# Replacements in a minibinder against a Pleomorphomonas DUF669 protein

A tyrosine on a loop marks one edge of the binding site on the target, a DUF669 domain-containing protein from Pleomorphomonas. The rest of the site spans arginine-rich strands and a helix bearing both isoleucines and charged residues. The binder is a 66-residue minibinder with three helices.

Target sequence: MARPDRSPPADMPPGLLPKGDYQAEVVESAVVPTAAGGDEMLKLIFEVTAGAFRRRRVVERLNIVNANAIAQRIAQERLGRLCAAAGLAGIADSRELHGIAVTIRVDIRPGSGDYGDQTVIKDYRPPAARPLPPPRQAAGRRPWDP

Starting binder sequence: SFEELMSSEERRKLRKMLRKLVEFYVQRMEGMNPKERKKAMKKYEDQLDNEQMDIFFRILRRYAKQ

A model of the two together, with the target as the first chain:
Amino acid sequence: MARPDRSPPADMPPGLLPKGDYQAEVVESAVVPTAAGGDEMLKLIFEVTAGAFRRRRVVERLNIVNANAIAQRIAQERLGRLCAAAGLAGIADSRELHGIAVTIRVDIRPGSGDYGDQTVIKDYRPPAARPLPPPRQAAGRRPWDP
Amino acid sequence: SFEELMSSEERRKLRKMLRKLVEFYVQRMEGMNPKERKKAMKKYEDQLDNEQMDIFFRILRRYAKQ
């Protein structure tokens, strides 16, 4: 009797995710220069991998090299949380994140005037169905020591 | 949430910087058609991360309500 609903909900614009937690993975990434000399932004495209909104995509932008020290620190800490959620100590290449399951917590940033609402990521967590393994050498190293 | 990553002082400094950027944008926006406004906003989206854009839009919405 029941079959999958192939239509998005009528009151949600295409591409938006309702506020909540989703299983996702990075499917594309790039480090791009921004307008100021030497500044670099890490762009990540996440794709939802399960549930009613599978294949929906969300963009994350992180100013990982930035003349504003506050912006740079926050971006690097957000990247660190993504890496921890993915079970990685860190990355040297954004492709190391590709295909690794994580949970993304999203919310909708309200638009203004001509600019519509957008889905934004508010947190990264391990995949809901698989807890992170214990740290391999927790007794030998601290989280801040590479 | 990522909001815990920034101290109150750091958030105030970032908000102060972004307020100046919003004021500059609003001043310029008055002479723009909708296509030009979308193009200008795209430039900010390519330079500001999601946290900065959240703050930018919170400030911008206050100008829209005045």

All structures and binding changes here are computed, not measured. Each round makes replacements in the reference, the best design so far, and is compared with it.

At the start, binder F2 lies among target R78, R81 and I121 through Y124. The binder's first helix meets target I70 and R73, while its second and third reach the strands and the loop carrying target Y115.

## Round 1: E to V at position 10, M to D at position 17, E to K at position 51

Introduced into the binder, these replacements severely compromise predicted affinity, and no reliable pose emerges. Valine cannot keep binder E10's salt bridge to target R73, and K51 would put positive charge near target R78. Either could contribute. The starting design remains the reference.

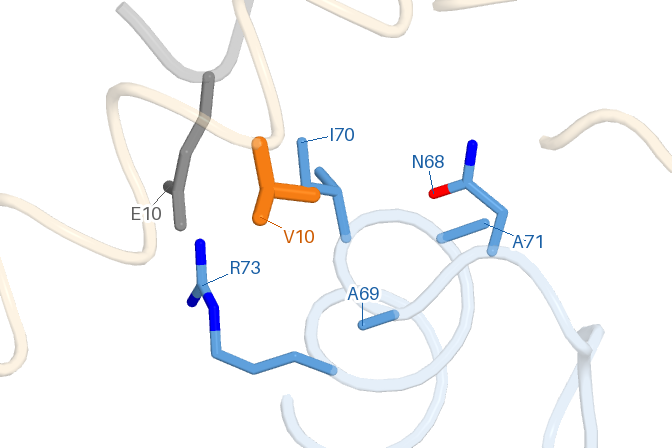
E to V at position 10, overlaid on the earlier pose near target I70 and R73, with the old side chain gray, the new one orange and target residues blue. Throughout, dashed lines are the polar contacts of just the one model drawn; some don't hold up in repeat predictions, and the text doesn't count them.

## Round 2: M to E at position 17, L to M at position 48, D to G at position 49

Here the replacements raise predicted binding, and all three enter the reference. Binder M17 only grazed target N68, whereas E17 hydrogen-bonds to it. M48 keeps the leucine's faint contacts. G49 removes a carboxylate from beside target L62, A71 and A75, perhaps relieving an awkward charge, and binder E51 now packs against target I74 and R78. The individual contributions are unresolved.

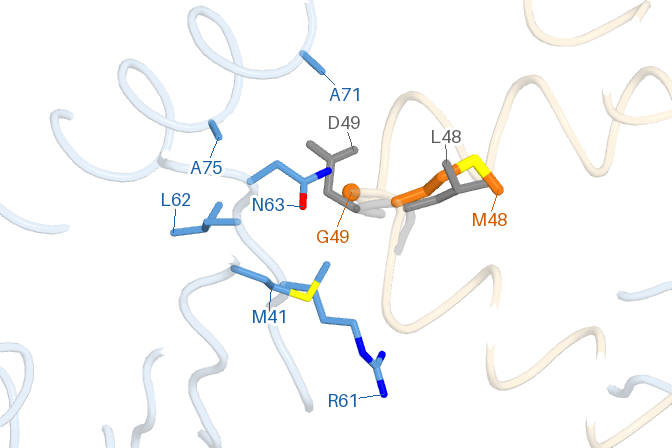
D to G at position 49 and L to M at position 48, near target M41, R61 and N63.

## Round 3: F to I at position 2, L to F at position 5, E to S at position 45

Compared with the reference, this variant gives looser modelled binding and is set aside. The pose shifts: binder I2 merely brushes target Q76, giving up the phenylalanine's broad packing and backbone hydrogen bond to target K122. New contacts from binder F5 to target G80, R81 and A84, and from S45's backbone to target R61, apparently do not compensate.

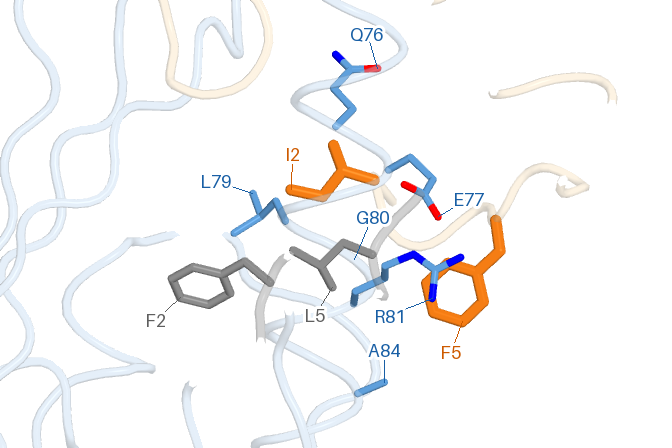
F to I at position 2 and L to F at position 5, with the old binder overlaid on the new pose near target Q76, R81 and A84.

## Round 4: P to L at position 34, M to A at position 53, R to L at position 61

These replacements weaken predicted affinity and are dropped. Binder R61 packed on target P110 and hydrogen-bonded to its backbone. Leucine has no side-chain donor and rests on target S112 instead, a plausible cost. Binder L34 gains packing on target D114, while position 53 still only skims target R109.

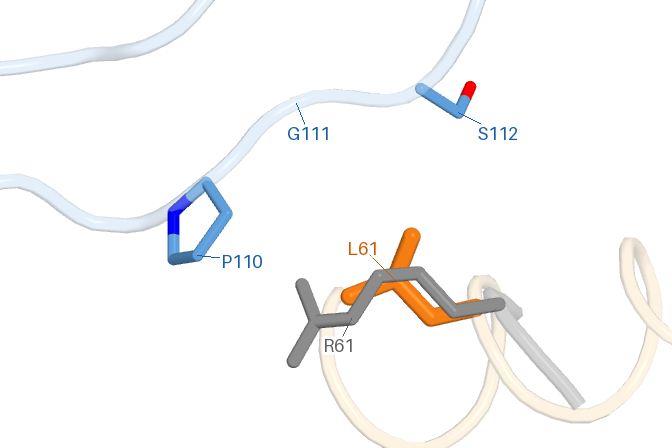
R to L at position 61, beside target P110, G111 and S112.

## Round 5: Q to T at position 47, M to W at position 53

Here the pair lowers computed binding, so the reference stands. Binder W53 packs on target Y115 and hydrogen-bonds to target Q118, but T47 loses the backbone hydrogen bond to target N63. Binder N50 and E51 also lose packing on target V120 and R78, respectively. The larger ring may gain locally while unsettling its neighbours.

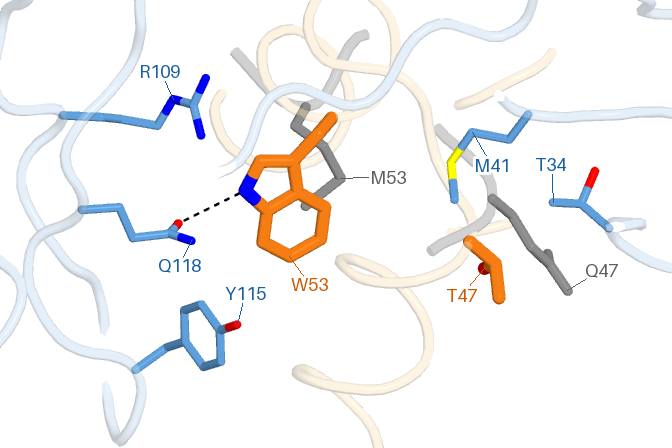
Q to T at position 47 and M to W at position 53, near target M41, Y115 and Q118.

## Round 6: F to M at position 2, M to Q at position 53

Against the reference, these replacements produce looser predicted binding and are discarded. Binder Q53 adds a hydrogen bond to target R109, but M2 finds no lasting contact, and binder S1 and L5 lose their backbone hydrogen bonds. A flexible chain seems a poor substitute for a flat ring among the target's arginines.

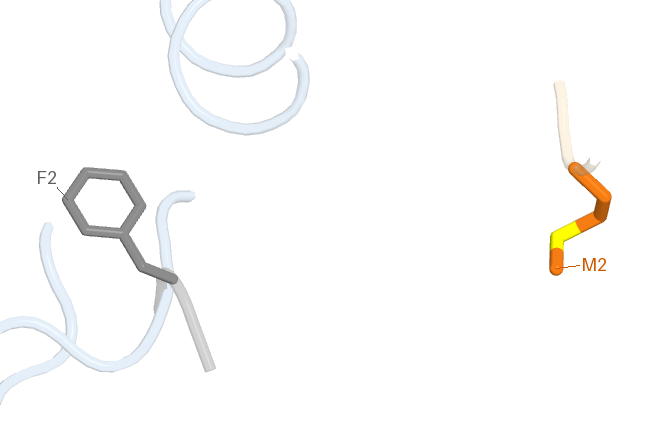
F to M at position 2, with the old binder overlaid on the new pose and no target residue close enough to draw.

## Round 7: F to I at position 2, R to K at position 37, F to M at position 57

With this set, modelled affinity is compromised and the reference is unchanged. Binder I2 has no stable partner, and K37 trades the salt bridge to target D114 for a backbone hydrogen bond to target Y115. Binder M57 retains the phenylalanine's packing partners, so the other two replacements are likelier causes.

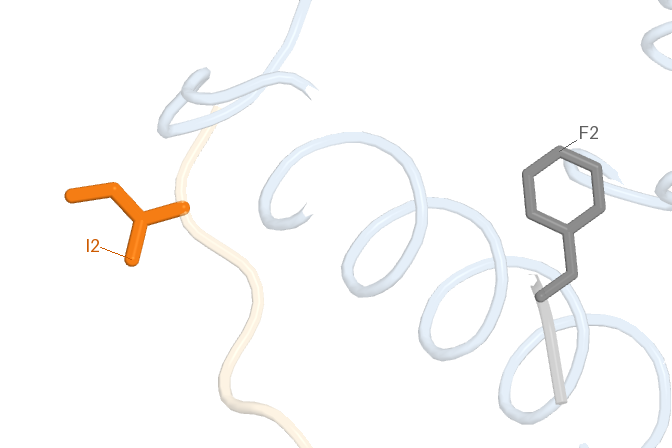
F to I at position 2, with the old binder overlaid on the new pose and no target residue within drawing range.

## Round 8: E to Y at position 17, E to D at position 45

Here predicted binding falls, and neither replacement is kept. Binder D45 gains a salt bridge to target R109 and a hydrogen bond to target Y115. However, binder Y17 loses the hydrogen bond to target N68 and settles nowhere else, suggesting that a bulky ring fits this polar spot poorly.

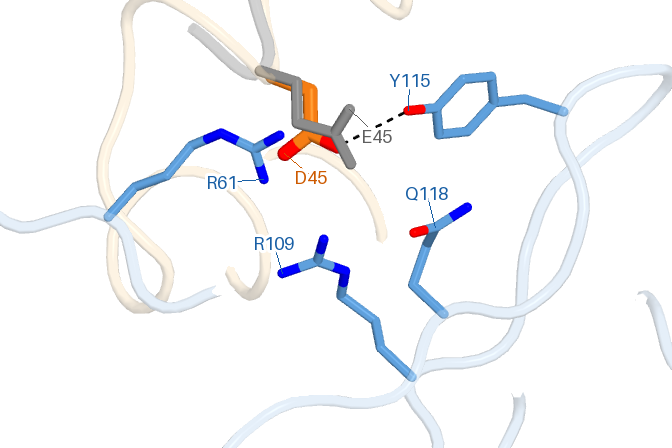
E to D at position 45, among target R61, R109, Y115 and Q118.

## Round 9: M to Q at position 48, E to I at position 51

This variant is predicted to bind far more loosely than the reference, has no dependable pose and is set aside. Binder M48 made only light contacts, but E51 packed on target I74 and formed a salt bridge with target R78. Isoleucine, like the earlier lysine, cannot supply that negative charge, which may explain the loss.

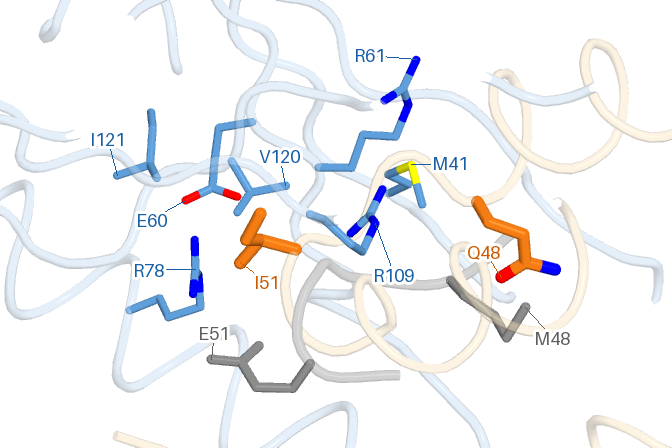
E to I at position 51 and M to Q at position 48, overlaid on the earlier pose near target R61, R78 and V120.

## Round 10: F to I at position 2, L to H at position 14, Q to L at position 52

Together, these replacements sharply reduce computed affinity and are dropped. The pose is too uncertain to read. The binder again lacks the F2 ring, L52 cannot reproduce glutamine's side-chain hydrogen bonding near target N63, and H14 brings polarity near target I70.

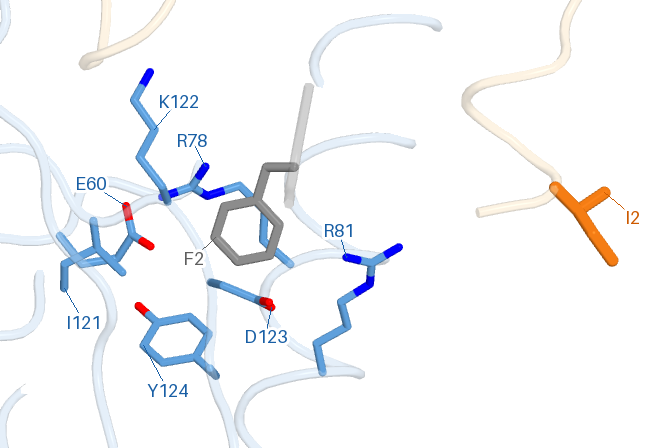
F to I at position 2, overlaid on the earlier pose among target R78, R81 and Y124.

## Round 11: L to W at position 5, Q to N at position 47, L to V at position 60

Here predicted binding drops steeply, with no trustworthy pose, and the reference holds. Binder L5 and Q47 made backbone hydrogen bonds to target R73 and N63, and L60 packed on target S112. Changing side-chain size could disturb any of these, but the contacts do not identify a cause.

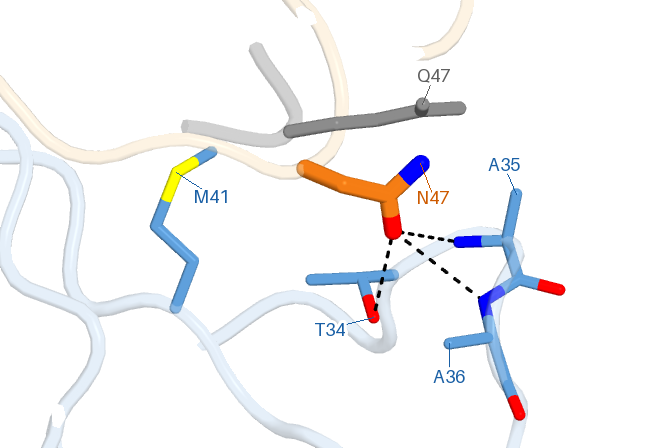
Q to N at position 47, near target T34, A35 and M41.

## Round 12: E to K at position 10, E to A at position 45, F to Y at position 57

Relative to the reference, this set produces much looser modelled binding and is discarded. No pose is convincing. Binder K10 would face target R73 with like charge, A45 removes an acid near target R61, and Y57 adds a hydroxyl where the ring packed against the target loop.

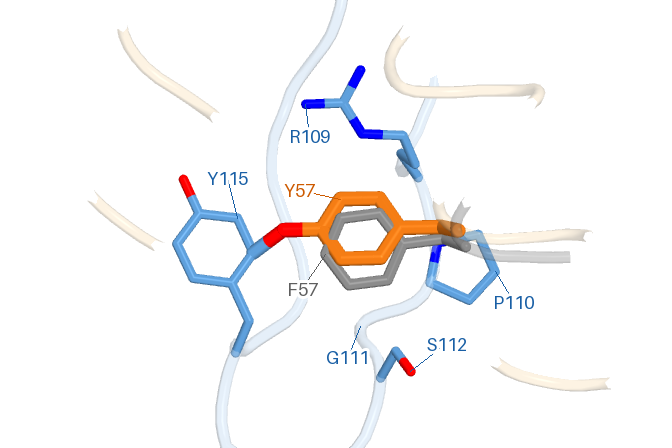
F to Y at position 57, beside target R109, S112 and Y115.

## Round 13: S to N at position 1, D to T at position 46

This pair compromises predicted affinity and is not retained. Binder N1 loses the backbone hydrogen bond to target R81, and T46 loses the salt bridge to target R61. The pose shifts, and binder F2 leaves target R78, R81 and I121, so its seating may depend on nearby residues.

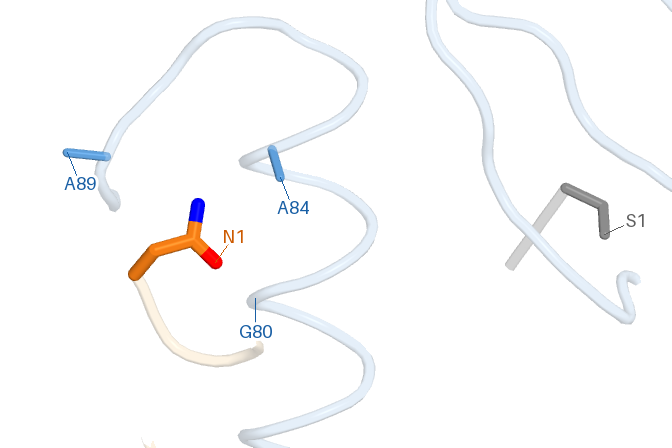
S to N at position 1, with the old binder overlaid on the new pose near target G80, A84 and A89.

## Round 14: S to D at position 1, E to S at position 10

Here computed binding falls greatly, leaving the reference in place. Binder D1 makes no persistent contact, and S10 lacks the salt bridge to target R73 and only grazes target I70. Binder F2 also loses its hold on target R81, I121 and K122. Serine probably lacks both the reach and the charge suited to position 10.

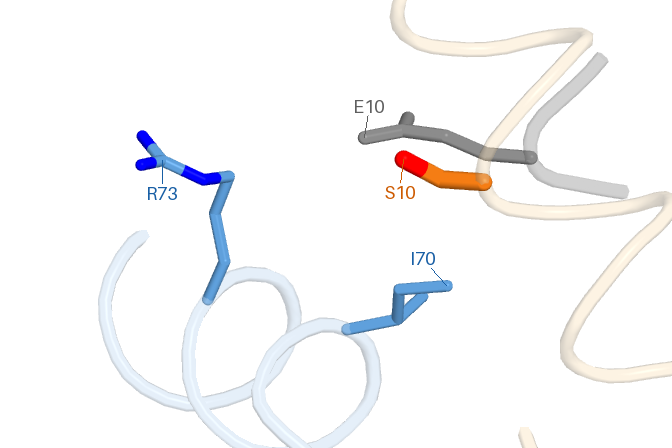
E to S at position 10, beside target I70 and R73.

## Round 15: E to Q at position 17, F to M at position 57

Compared with the reference, the pair produces tighter predicted binding, and both are carried forward. Binder Q17 keeps the hydrogen bond to target N68, which evidently needs no charge. Binder M57 still packs on target R109, G111, S112 and Y115. Nearby, binder N50 gains hydrogen bonds to target R109 and M53 gains packing on target Y115. Methionine's flexibility may help these neighbours settle, though neither replacement is tested alone.

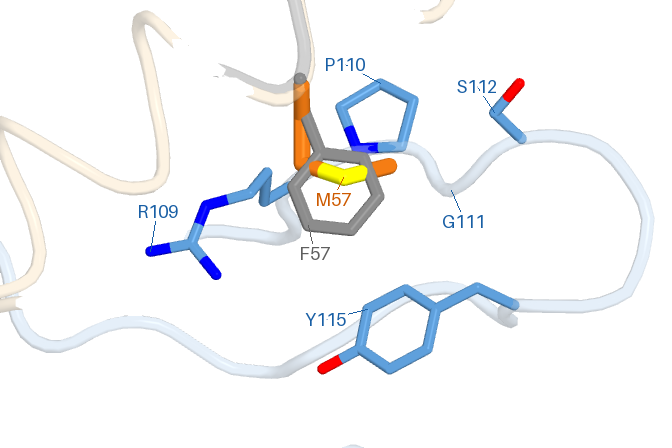
F to M at position 57, against target R109, G111, S112 and Y115.

## Round 16: R to E at position 19, D to A at position 46, Q to P at position 47

These replacements severely weaken modelled affinity, yield no credible pose and are dropped. Binder R19 had no regular target partner. A46 removes the acid paired with target R61, and proline may distort the helix end where binder Q47's backbone bonded to target N63.

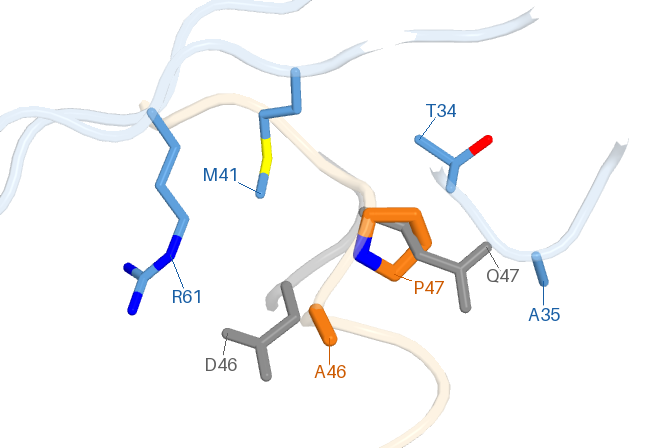
Q to P at position 47 and D to A at position 46, near target M41 and R61.

## Round 17: K to R at position 13, D to E at position 46

Here predicted binding stays about steady, and the reference is kept. Binder R13 packs on target I70 as the lysine did. E46 keeps the charge but loses the salt bridge to target R61, suggesting that this particular bridge is dispensable.

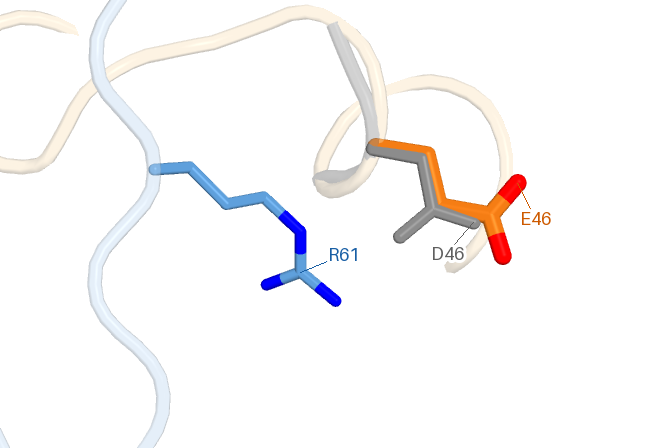
D to E at position 46, beside target R61.

## The final design and what the target wants

The best design comes from round 15, with a confidently modelled interface and far stronger predicted binding than the start. It carries M to Q at position 17, L to M at position 48, D to G at position 49 and F to M at position 57.

Final binder sequence: SFEELMSSEERRKLRKQLRKLVEFYVQRMEGMNPKERKKAMKKYEDQMGNEQMDIFMRILRRYAKQ

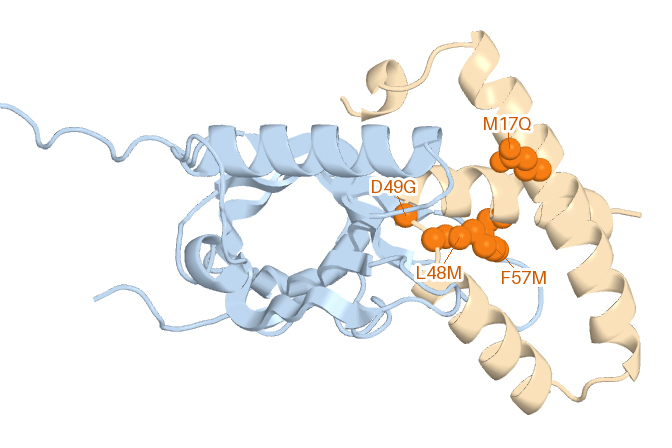
The final complex, with the target pale blue, the binder pale orange and side chains that differ from the start as orange spheres.

The predictions favor a phenylalanine at binder position 2, seated among target R78, R81 and Y124, with serine before it. They favor acids facing the target's positive charges: binder E10 at R73, E51 at R78, and D54 at R109 and K122. A long polar side chain at binder position 17 suits target N68, while binder Q47's backbone and Q52 engage target N63, with glycine at 49 between them.

Along the target's Y115 loop, the favored designs pack methionines from binder positions 53 and 57, flanked by binder R37 reaching target D114 and binder R61 reaching target P110.

Because replacements come in groups, these preferences are inferences. The predictions most consistently argue against aliphatic substitutes for binder F2, removing the acids at positions 10 and 51, and altering positions 1, 47 or 53. They also disfavor gaining a local contact at the expense of established ones.